# Side-chain swaps in an antibody Fv against a Bacteroidota helix-turn-helix protein

The target is a helix-turn-helix protein from Bacteroidota.

Target sequence: MTEENTFLYSIGRNIAKLRRKKGLSQLDVCAEIKMEKPNLSSIENGRQNVTSLTLLKIAKAIGVEVKEFFEI

Starting Fv, with heavy (H:) and light (L:) chains each numbered sequentially: VH: QVQLVQSGAEVKKPGSSVKVSCKASGGTFDDDNVHWVRQAPGQGLEWMGEIIFTNLATDYNQRFKGRVTITADESTSTAYMELSSLRSEDTAVYYCARDFPDVVSAVLDIWGQGTLVTVSS VL: DIVMTQTPLSLSVTPGQPASISCRSSQSLVQYGGLIVLHWYLQKPGQSPQLLIYEVSNRFSGVPDRFSGSGSGTDFTLKISRVEAEDVGVYYCMQSLLNRITFGQGTKLEIK

This is the structural model for those sequences.
Amino acid sequence: MTEENTFLYSIGRNIAKLRRKKGLSQLDVCAEIKMEKPNLSSIENGRQNVTSLTLLKIAKAIGVEVKEFFEI
Amino acid sequence: QVQLVQSGAEVKKPGSSVKVSCKASGGTFDDDNVHWVRQAPGQGLEWMGEIIFTNLATDYNQRFKGRVTITADESTSTAYMELSSLRSEDTAVYYCARDFPDVVSAVLDIWGQGTLVTVSS
Amino acid sequence: DIVMTQTPLSLSVTPGQPASISCRSSQSLVQYGGLIVLHWYLQKPGQSPQLLIYEVSNRFSGVPDRFSGSGSGTDFTLKISRVEAEDVGVYYCMQSLLNRITFGQGTKLEIK
Repeated sequence: MTEENTFLYSIGRNIAKLRRKKGLSQLDVCAEIKMEKPNLSSIENGRQNVTSLTLLKIAKAIGVEVKEFFEI
Repeated sequence: QVQLVQSGAEVKKPGSSVKVSCKASGGTFDDDNVHWVRQAPGQGLEWMGEIIFTNLATDYNQRFKGRVTITADESTSTAYMELSSLRSEDTAVYYCARDFPDVVSAVLDIWGQGTLVTVSS
Repeated sequence: DIVMTQTPLSLSVTPGQPASISCRSSQSLVQYGGLIVLHWYLQKPGQSPQLLIYEVSNRFSGVPDRFSGSGSGTDFTLKISRVEAEDVGVYYCMQSLLNRITFGQGTKLEIK
């Protein structure tokens, strides 16, 4: 398995973990940033590489700093 | 707390198919991943595949060569595993399990009770 | 596939004595961020598997502290400090790197 795949998976699962700790559903975040729910689900399961600006939007919607996504 | 309740035991003939259900009780699957694991009599555990409940994306163990299909129904909080072209070697207990959502790694924290599928002529 | 190899495959223990089970992976189980995706399960007779230890050393809720896990790289160990009658069953290690799960063969623990 590639380093890229473990990176995307770990980051995505950490986004989901942080979102759940804030008591937010995927729909809550998607509604805030105008994103489709299947798209956020794909990100959180490491199946999609996204831009840093998309990560910033998700972080703001969750109420965390972007750097927290990378603190595994 | 959430429990996973599976459909009852089945007896099947070689060449047929079986579809096992797994329903969340006392809660819903929400955005959980659901896995299927089987265990032949007297044998160890074998991972079959998973489904991401919210987008229906799947991932399968290639050892089944496309004979397994995993699906889900969000409205009923039920996951399904269908195994086709059954052989006697497919006689096993089939488990569903939930991916533990509070950790970064995939960890199976809640398991169904198991469904015995017997394949005999 | 990542092959998980357990030793021993069978273990007979006098109550109150320690037990140790080894698990070796065919490749590194390190995920991004230094996370090691190795877990331990117990399947008691007639029951579904239950989670004991996740991510090498974290005890799952309700698991007694006589269970401990350790290891790094490709070599991992489950220890039971004092075996009790309720510990009878088959122990499995599991890896979940990239969500592609494989299990060890299992170690049957019996009381003698």

Every structure and effect on binding here is a computed prediction, plausible but not measured.

## Trial 1: H:D99N

Does H:D99N tend to improve or spoil predicted binding? It seems to do neither, so the starting design remains the current lead. H:Asp99 forms a salt bridge with the target's Arg13, whereas neutral asparagine only grazes the target's Tyr9. Some backbone hydrogen bonds to Arg13 also go, perhaps offset by a new bond from H:Thr54 to the target's Gln26.

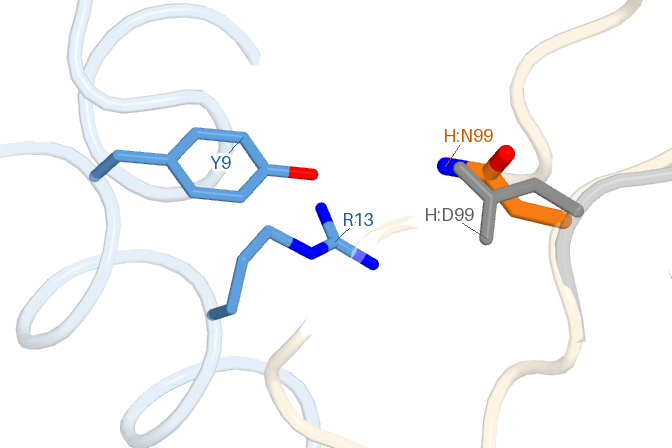
H:D99N near the target's Tyr9 and Arg13, with the old side chain gray, the new one orange and target residues blue. Throughout, dashed lines are the polar contacts of just the one model drawn; the discussion ignores those that don't recur across predictions.

## Trial 2: L:Y32M

Does the L:Y32M variant gain or lose affinity? It is predicted to lose affinity. L:Tyr32 rests against the target's Thr6, Phe7, Ser10, Ile11 and Ile72. The methionine variant cannot be placed reliably, but this largely nonpolar patch may prefer a broad ring to a flexible chain.

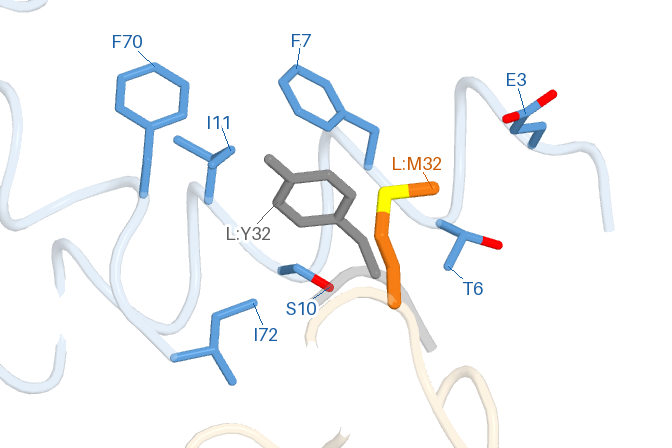
L:Y32M near the target's Phe7, Ser10, Ile11 and Ile72.

## Trial 3: L:G33S

Would binding suffer with L:G33S? Yes, it is expected to. L:Gly33 only brushes the target's Ile72, and the serine variant has no trustworthy modelled position, so contacts leave the loss unexplained.

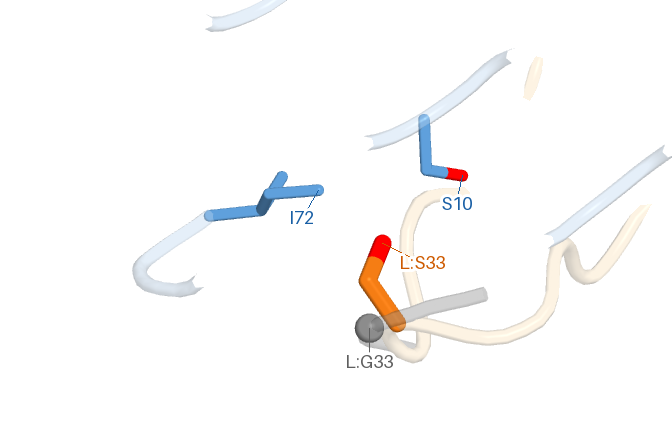
L:G33S near the target's Ser10 and Ile72.

## Trial 4: H:V104P

Is H:V104P likely to help or harm binding? The prediction is that it harms it. H:Val104 lies against the target's Ser10, Arg13 and Asn14, and its backbone hydrogen-bonds to Arg13. The variant's placement is uncertain, though rigid proline may distort this loop, CDR-H3.

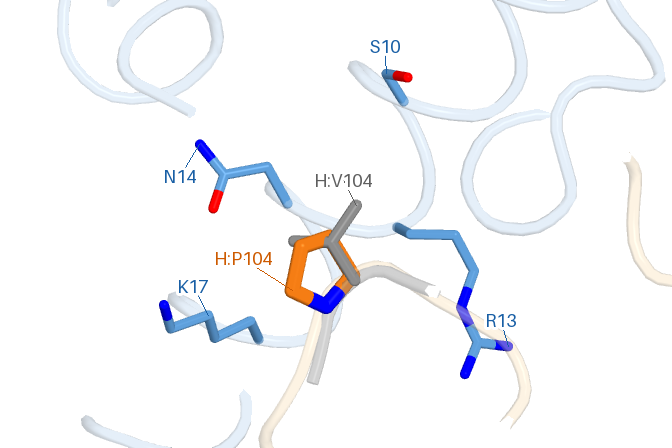
H:V104P near the target's Ser10, Arg13, Asn14 and Lys17.

## Trial 5: L:Q31L

Does affinity rise or fall with L:Q31L? Predicted affinity rises, and this variant becomes the current lead. Glutamine touches the target's Thr6 and Tyr9 and hydrogen-bonds to its Ser10; leucine keeps just the Tyr9 contact. Meanwhile, H:Val104 leaves Ser10 and reaches the target's Ile72, and L:Tyr32 meets the target's Phe70. Better nonpolar packing may outweigh the lost hydrogen bonds, including some to the target's Arg13.

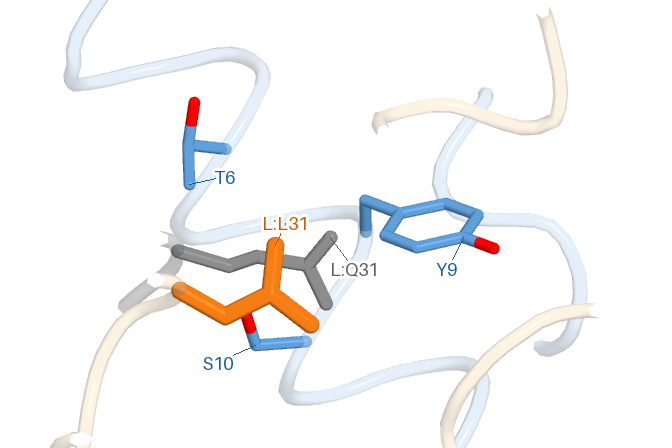
L:Q31L near the target's Thr6, Tyr9 and Ser10.

## Trial 6: L:N99G

If L:N99G is added, does binding suffer? No, modelled binding improves, and the swap joins L:Q31L in the current lead. Asparagine leans on the target's Tyr9 and hydrogen-bonds to it, while glycine bonds to Tyr9 through its backbone. H:Val103 also regains a backbone bond to the target's Arg13. Removing the side chain may let the loops settle more comfortably.

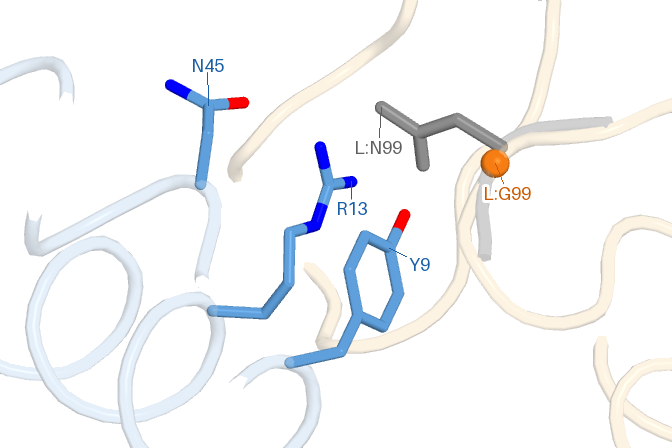
L:N99G near the target's Tyr9, Arg13 and Asn45.

## Trial 7: H:S105D

Does H:S105D improve or spoil binding? It spoils predicted binding badly. Aspartate keeps serine's backbone hydrogen bond to the target's Arg13, but its neighbours lose their hold: H:Asp102 on the target's Arg20, H:Val103 on Arg13 and H:Val104 on the target's Ile72. Even with an arginine nearby, the larger, charged side chain seems to unsettle the loop.

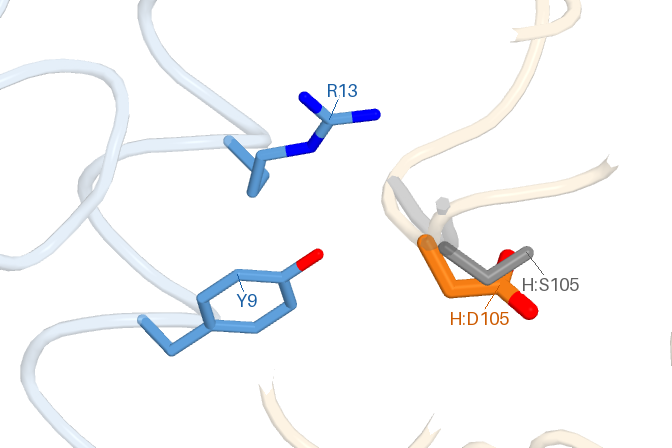
H:S105D near the target's Tyr9 and Arg13.

## Trial 8: H:T58V

Is affinity gained or lost with H:T58V? Neither; computed affinity is about the same, and the current lead stands. Threonine and the similarly shaped valine both just skim the target's Arg47. A new contact between H:Ala57 and that arginine brings no evident benefit.

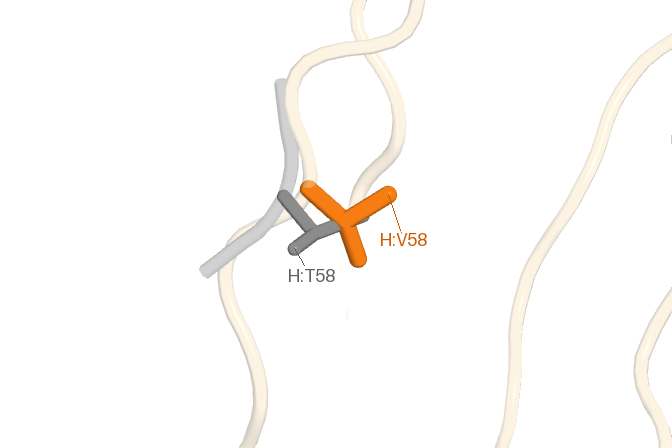
H:T58V, with no target residue close enough to be drawn.

## Trial 9: H:D31L

Would H:D31L weaken binding? Yes, in the prediction it does. H:Asp31 forms salt bridges with the target's Arg19 and Arg20 and touches its Gln26, while leucine finds no lasting contact. H:Asp30 picks up Arg19 and Gln26, but apparently cannot make up for the missing charge.

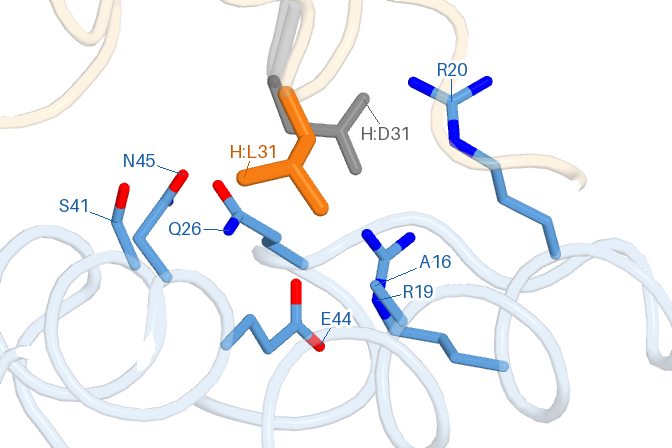
H:D31L near the target's Arg19, Arg20, Gln26 and Glu44.

## Trial 10: H:D59L

Does H:D59L tend to help or hurt? It tends to hurt modelled binding. Both side chains make only glancing contact with the target's Arg47, so the contacts offer no clear reason. Losing a longer-range attraction to that arginine is one possibility.

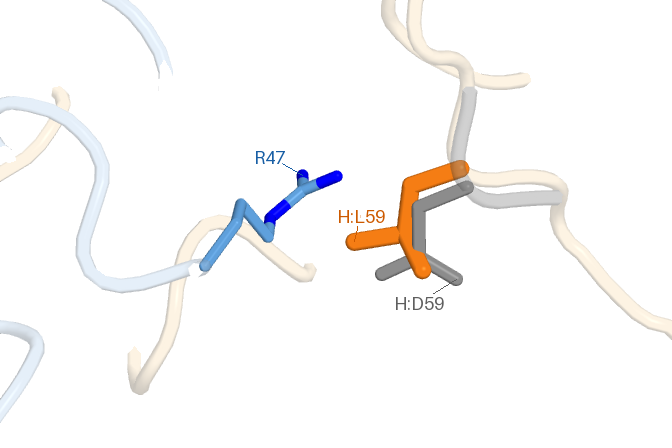
H:D59L near the target's Arg47.

## Trial 11: H:D32E

Does the H:D32E variant gain or lose affinity? Predicted affinity hardly moves, and the swap is not kept. In the current lead, H:Asp32 only grazes the target's Arg20. Glutamate preserves the charge without making a stable contact, while H:Asp30 gains a salt bridge to the target's Lys37.

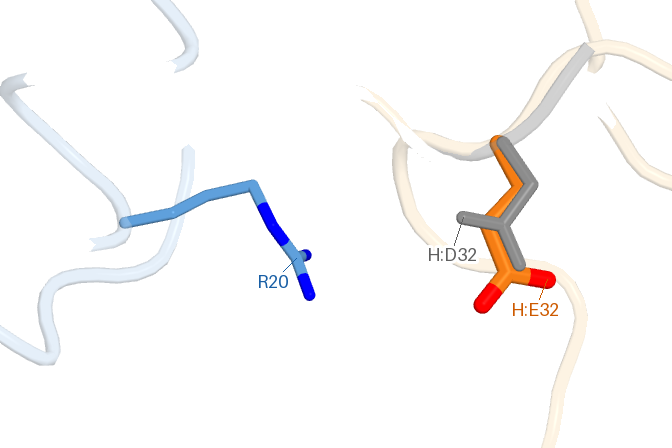
H:D32E near the target's Arg20.

## Trial 12: H:T54G

Would binding suffer with H:T54G? No, it is predicted to improve, and the swap joins L:Q31L and L:N99G in the current lead. Threonine sits against the target's Lys37 and hydrogen-bonds to its Ser41, whereas glycine only skirts that surface. Lost contacts do not explain a gain; glycine may allow CDR-H2 a more relaxed turn.

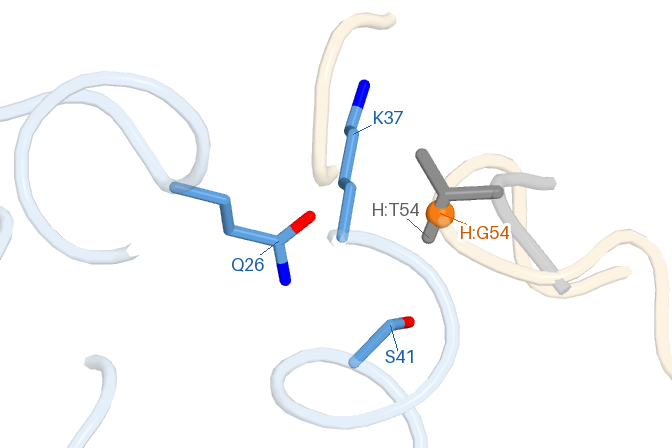
H:T54G near the target's Gln26, Lys37 and Ser41.

## Trial 13: H:A106Y

Does H:A106Y tend to improve or spoil binding? As modelled, binding falls by a wide margin. Alanine scarcely reaches the target's Tyr9 and Arg13; tyrosine presses against both and adds a backbone hydrogen bond to Tyr9. However, L:Gly99 loses its own bond to Tyr9, and H:Phe100 and H:Val104 part from the target's Arg20 and Ile72, respectively. The bulky ring probably makes room for itself at its neighbours' expense.

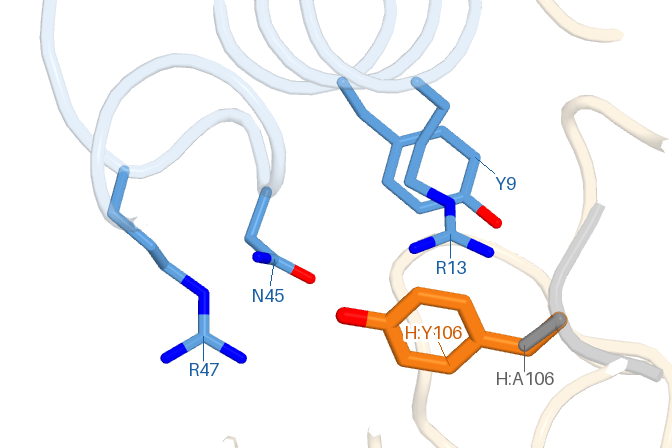
H:A106Y near the target's Tyr9, Arg13, Asn45 and Arg47.

## Trial 14: L:Y32R

Does L:Y32R raise or lower affinity? It lowers predicted affinity sharply. Arginine forms a salt bridge with the target's Glu3 and still touches its Phe7, but gives up tyrosine's contacts with the target's Ser10, Ile11 and Ile72. As with methionine, a flexible chain seems a poor substitute for the ring, and a charge probably suits this patch even less.

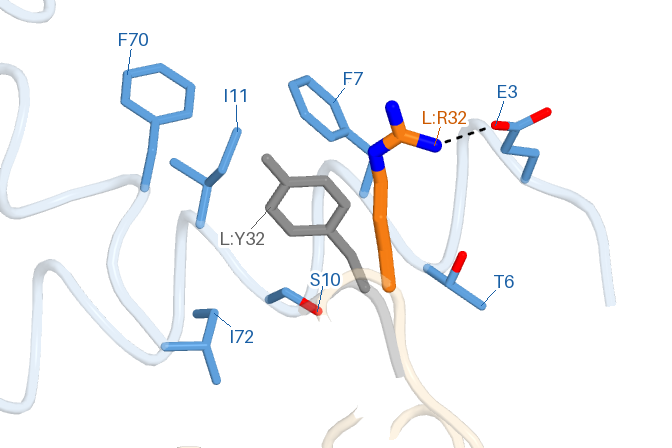
L:Y32R near the target's Glu3, Phe7, Ser10, Ile11 and Ile72.

## Trial 15: H:D31Q

If H:D31Q is made, does binding suffer? Yes, computed binding weakens. Glutamine hydrogen-bonds to the target's Arg19 and touches its Ser25, but aspartate's salt bridges to the target's Arg19 and Arg20 are gone. With polar glutamine and nonpolar leucine both falling short, the negative charge appears to matter, despite the target's like-charged Glu44 nearby.

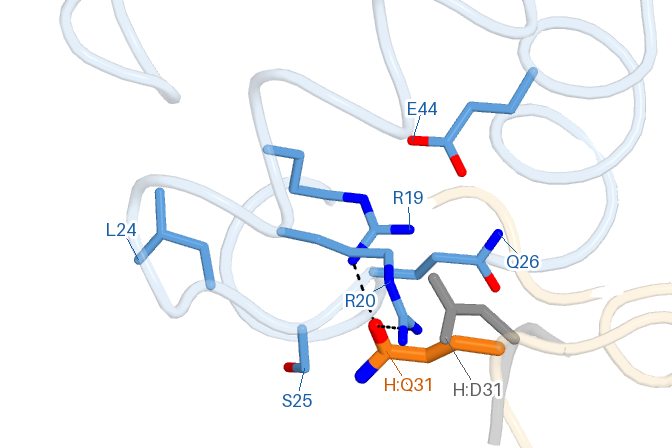
H:D31Q near the target's Arg19, Arg20, Ser25 and Glu44.

## Trial 16: H:S105W

Does H:S105W tend to improve or spoil binding? It is predicted to spoil it severely. Tryptophan lies against the target's Tyr9 and Ser10 but loses serine's backbone bond to the target's Arg13. The loop also loses contacts with the target's Arg20 and Ile72, as it does with aspartate here, suggesting that this position needs a small side chain.

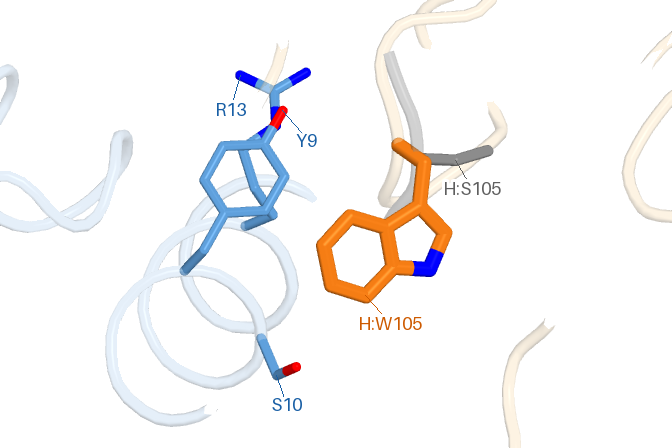
H:S105W near the target's Tyr9, Ser10 and Arg13.

## L:Q31L, L:N99G and H:T54G together

The best design overall carries these three swaps. Its predicted binding is far better than the starting design's, and its interface is modelled with confidence.

Final sequence: VH: QVQLVQSGAEVKKPGSSVKVSCKASGGTFDDDNVHWVRQAPGQGLEWMGEIIFGNLATDYNQRFKGRVTITADESTSTAYMELSSLRSEDTAVYYCARDFPDVVSAVLDIWGQGTLVTVSS VL: DIVMTQTPLSLSVTPGQPASISCRSSQSLVLYGGLIVLHWYLQKPGQSPQLLIYEVSNRFSGVPDRFSGSGSGTDFTLKISRVEAEDVGVYYCMQSLLGRITFGQGTKLEIK

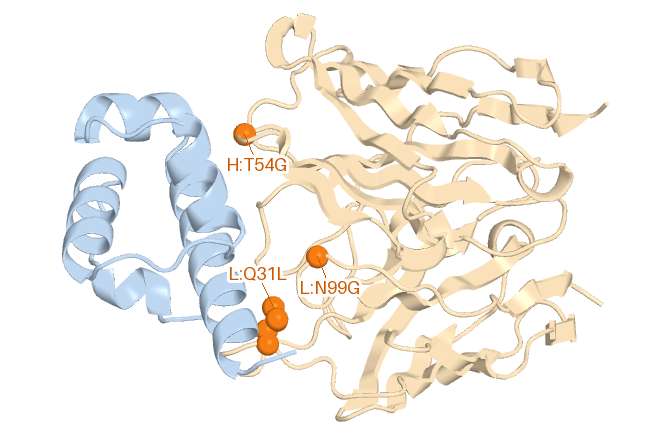
The whole final complex, with the target pale blue, the binder pale orange and side chains that differ from the start as orange spheres.

## What this target wants from a binder

The predictions favor acidic side chains opposite the target's basic ones, most clearly H:Asp31 against Arg19 and Arg20. H:Glu50 and H:Glu74 pair with the target's Arg47 and Lys37, though neither is varied here. Not every salt bridge looks essential, since H:Asp99 can give up its own at no clear cost.

Along the target's first helix, the predictions favor nonpolar packing: leucine at L:31 against Tyr9, and tyrosine at L:32 against Phe7, Ile11 and nearby Ile72. CDR-H3 holds the target's Arg13 largely through its backbone, and fares best with valine at H:104 and small residues at H:105 and H:106. Glycine is preferred at L:33, L:99 and H:54, and aspartate at H:59.

The predictions argue against neutralizing H:Asp31, replacing the ring of L:Tyr32, putting proline at H:104, adding negative charge at H:105, or adding bulk at H:105 or H:106. A larger side chain can make new contacts and still weaken predicted binding, so what its neighbours lose deserves as much attention as what it gains.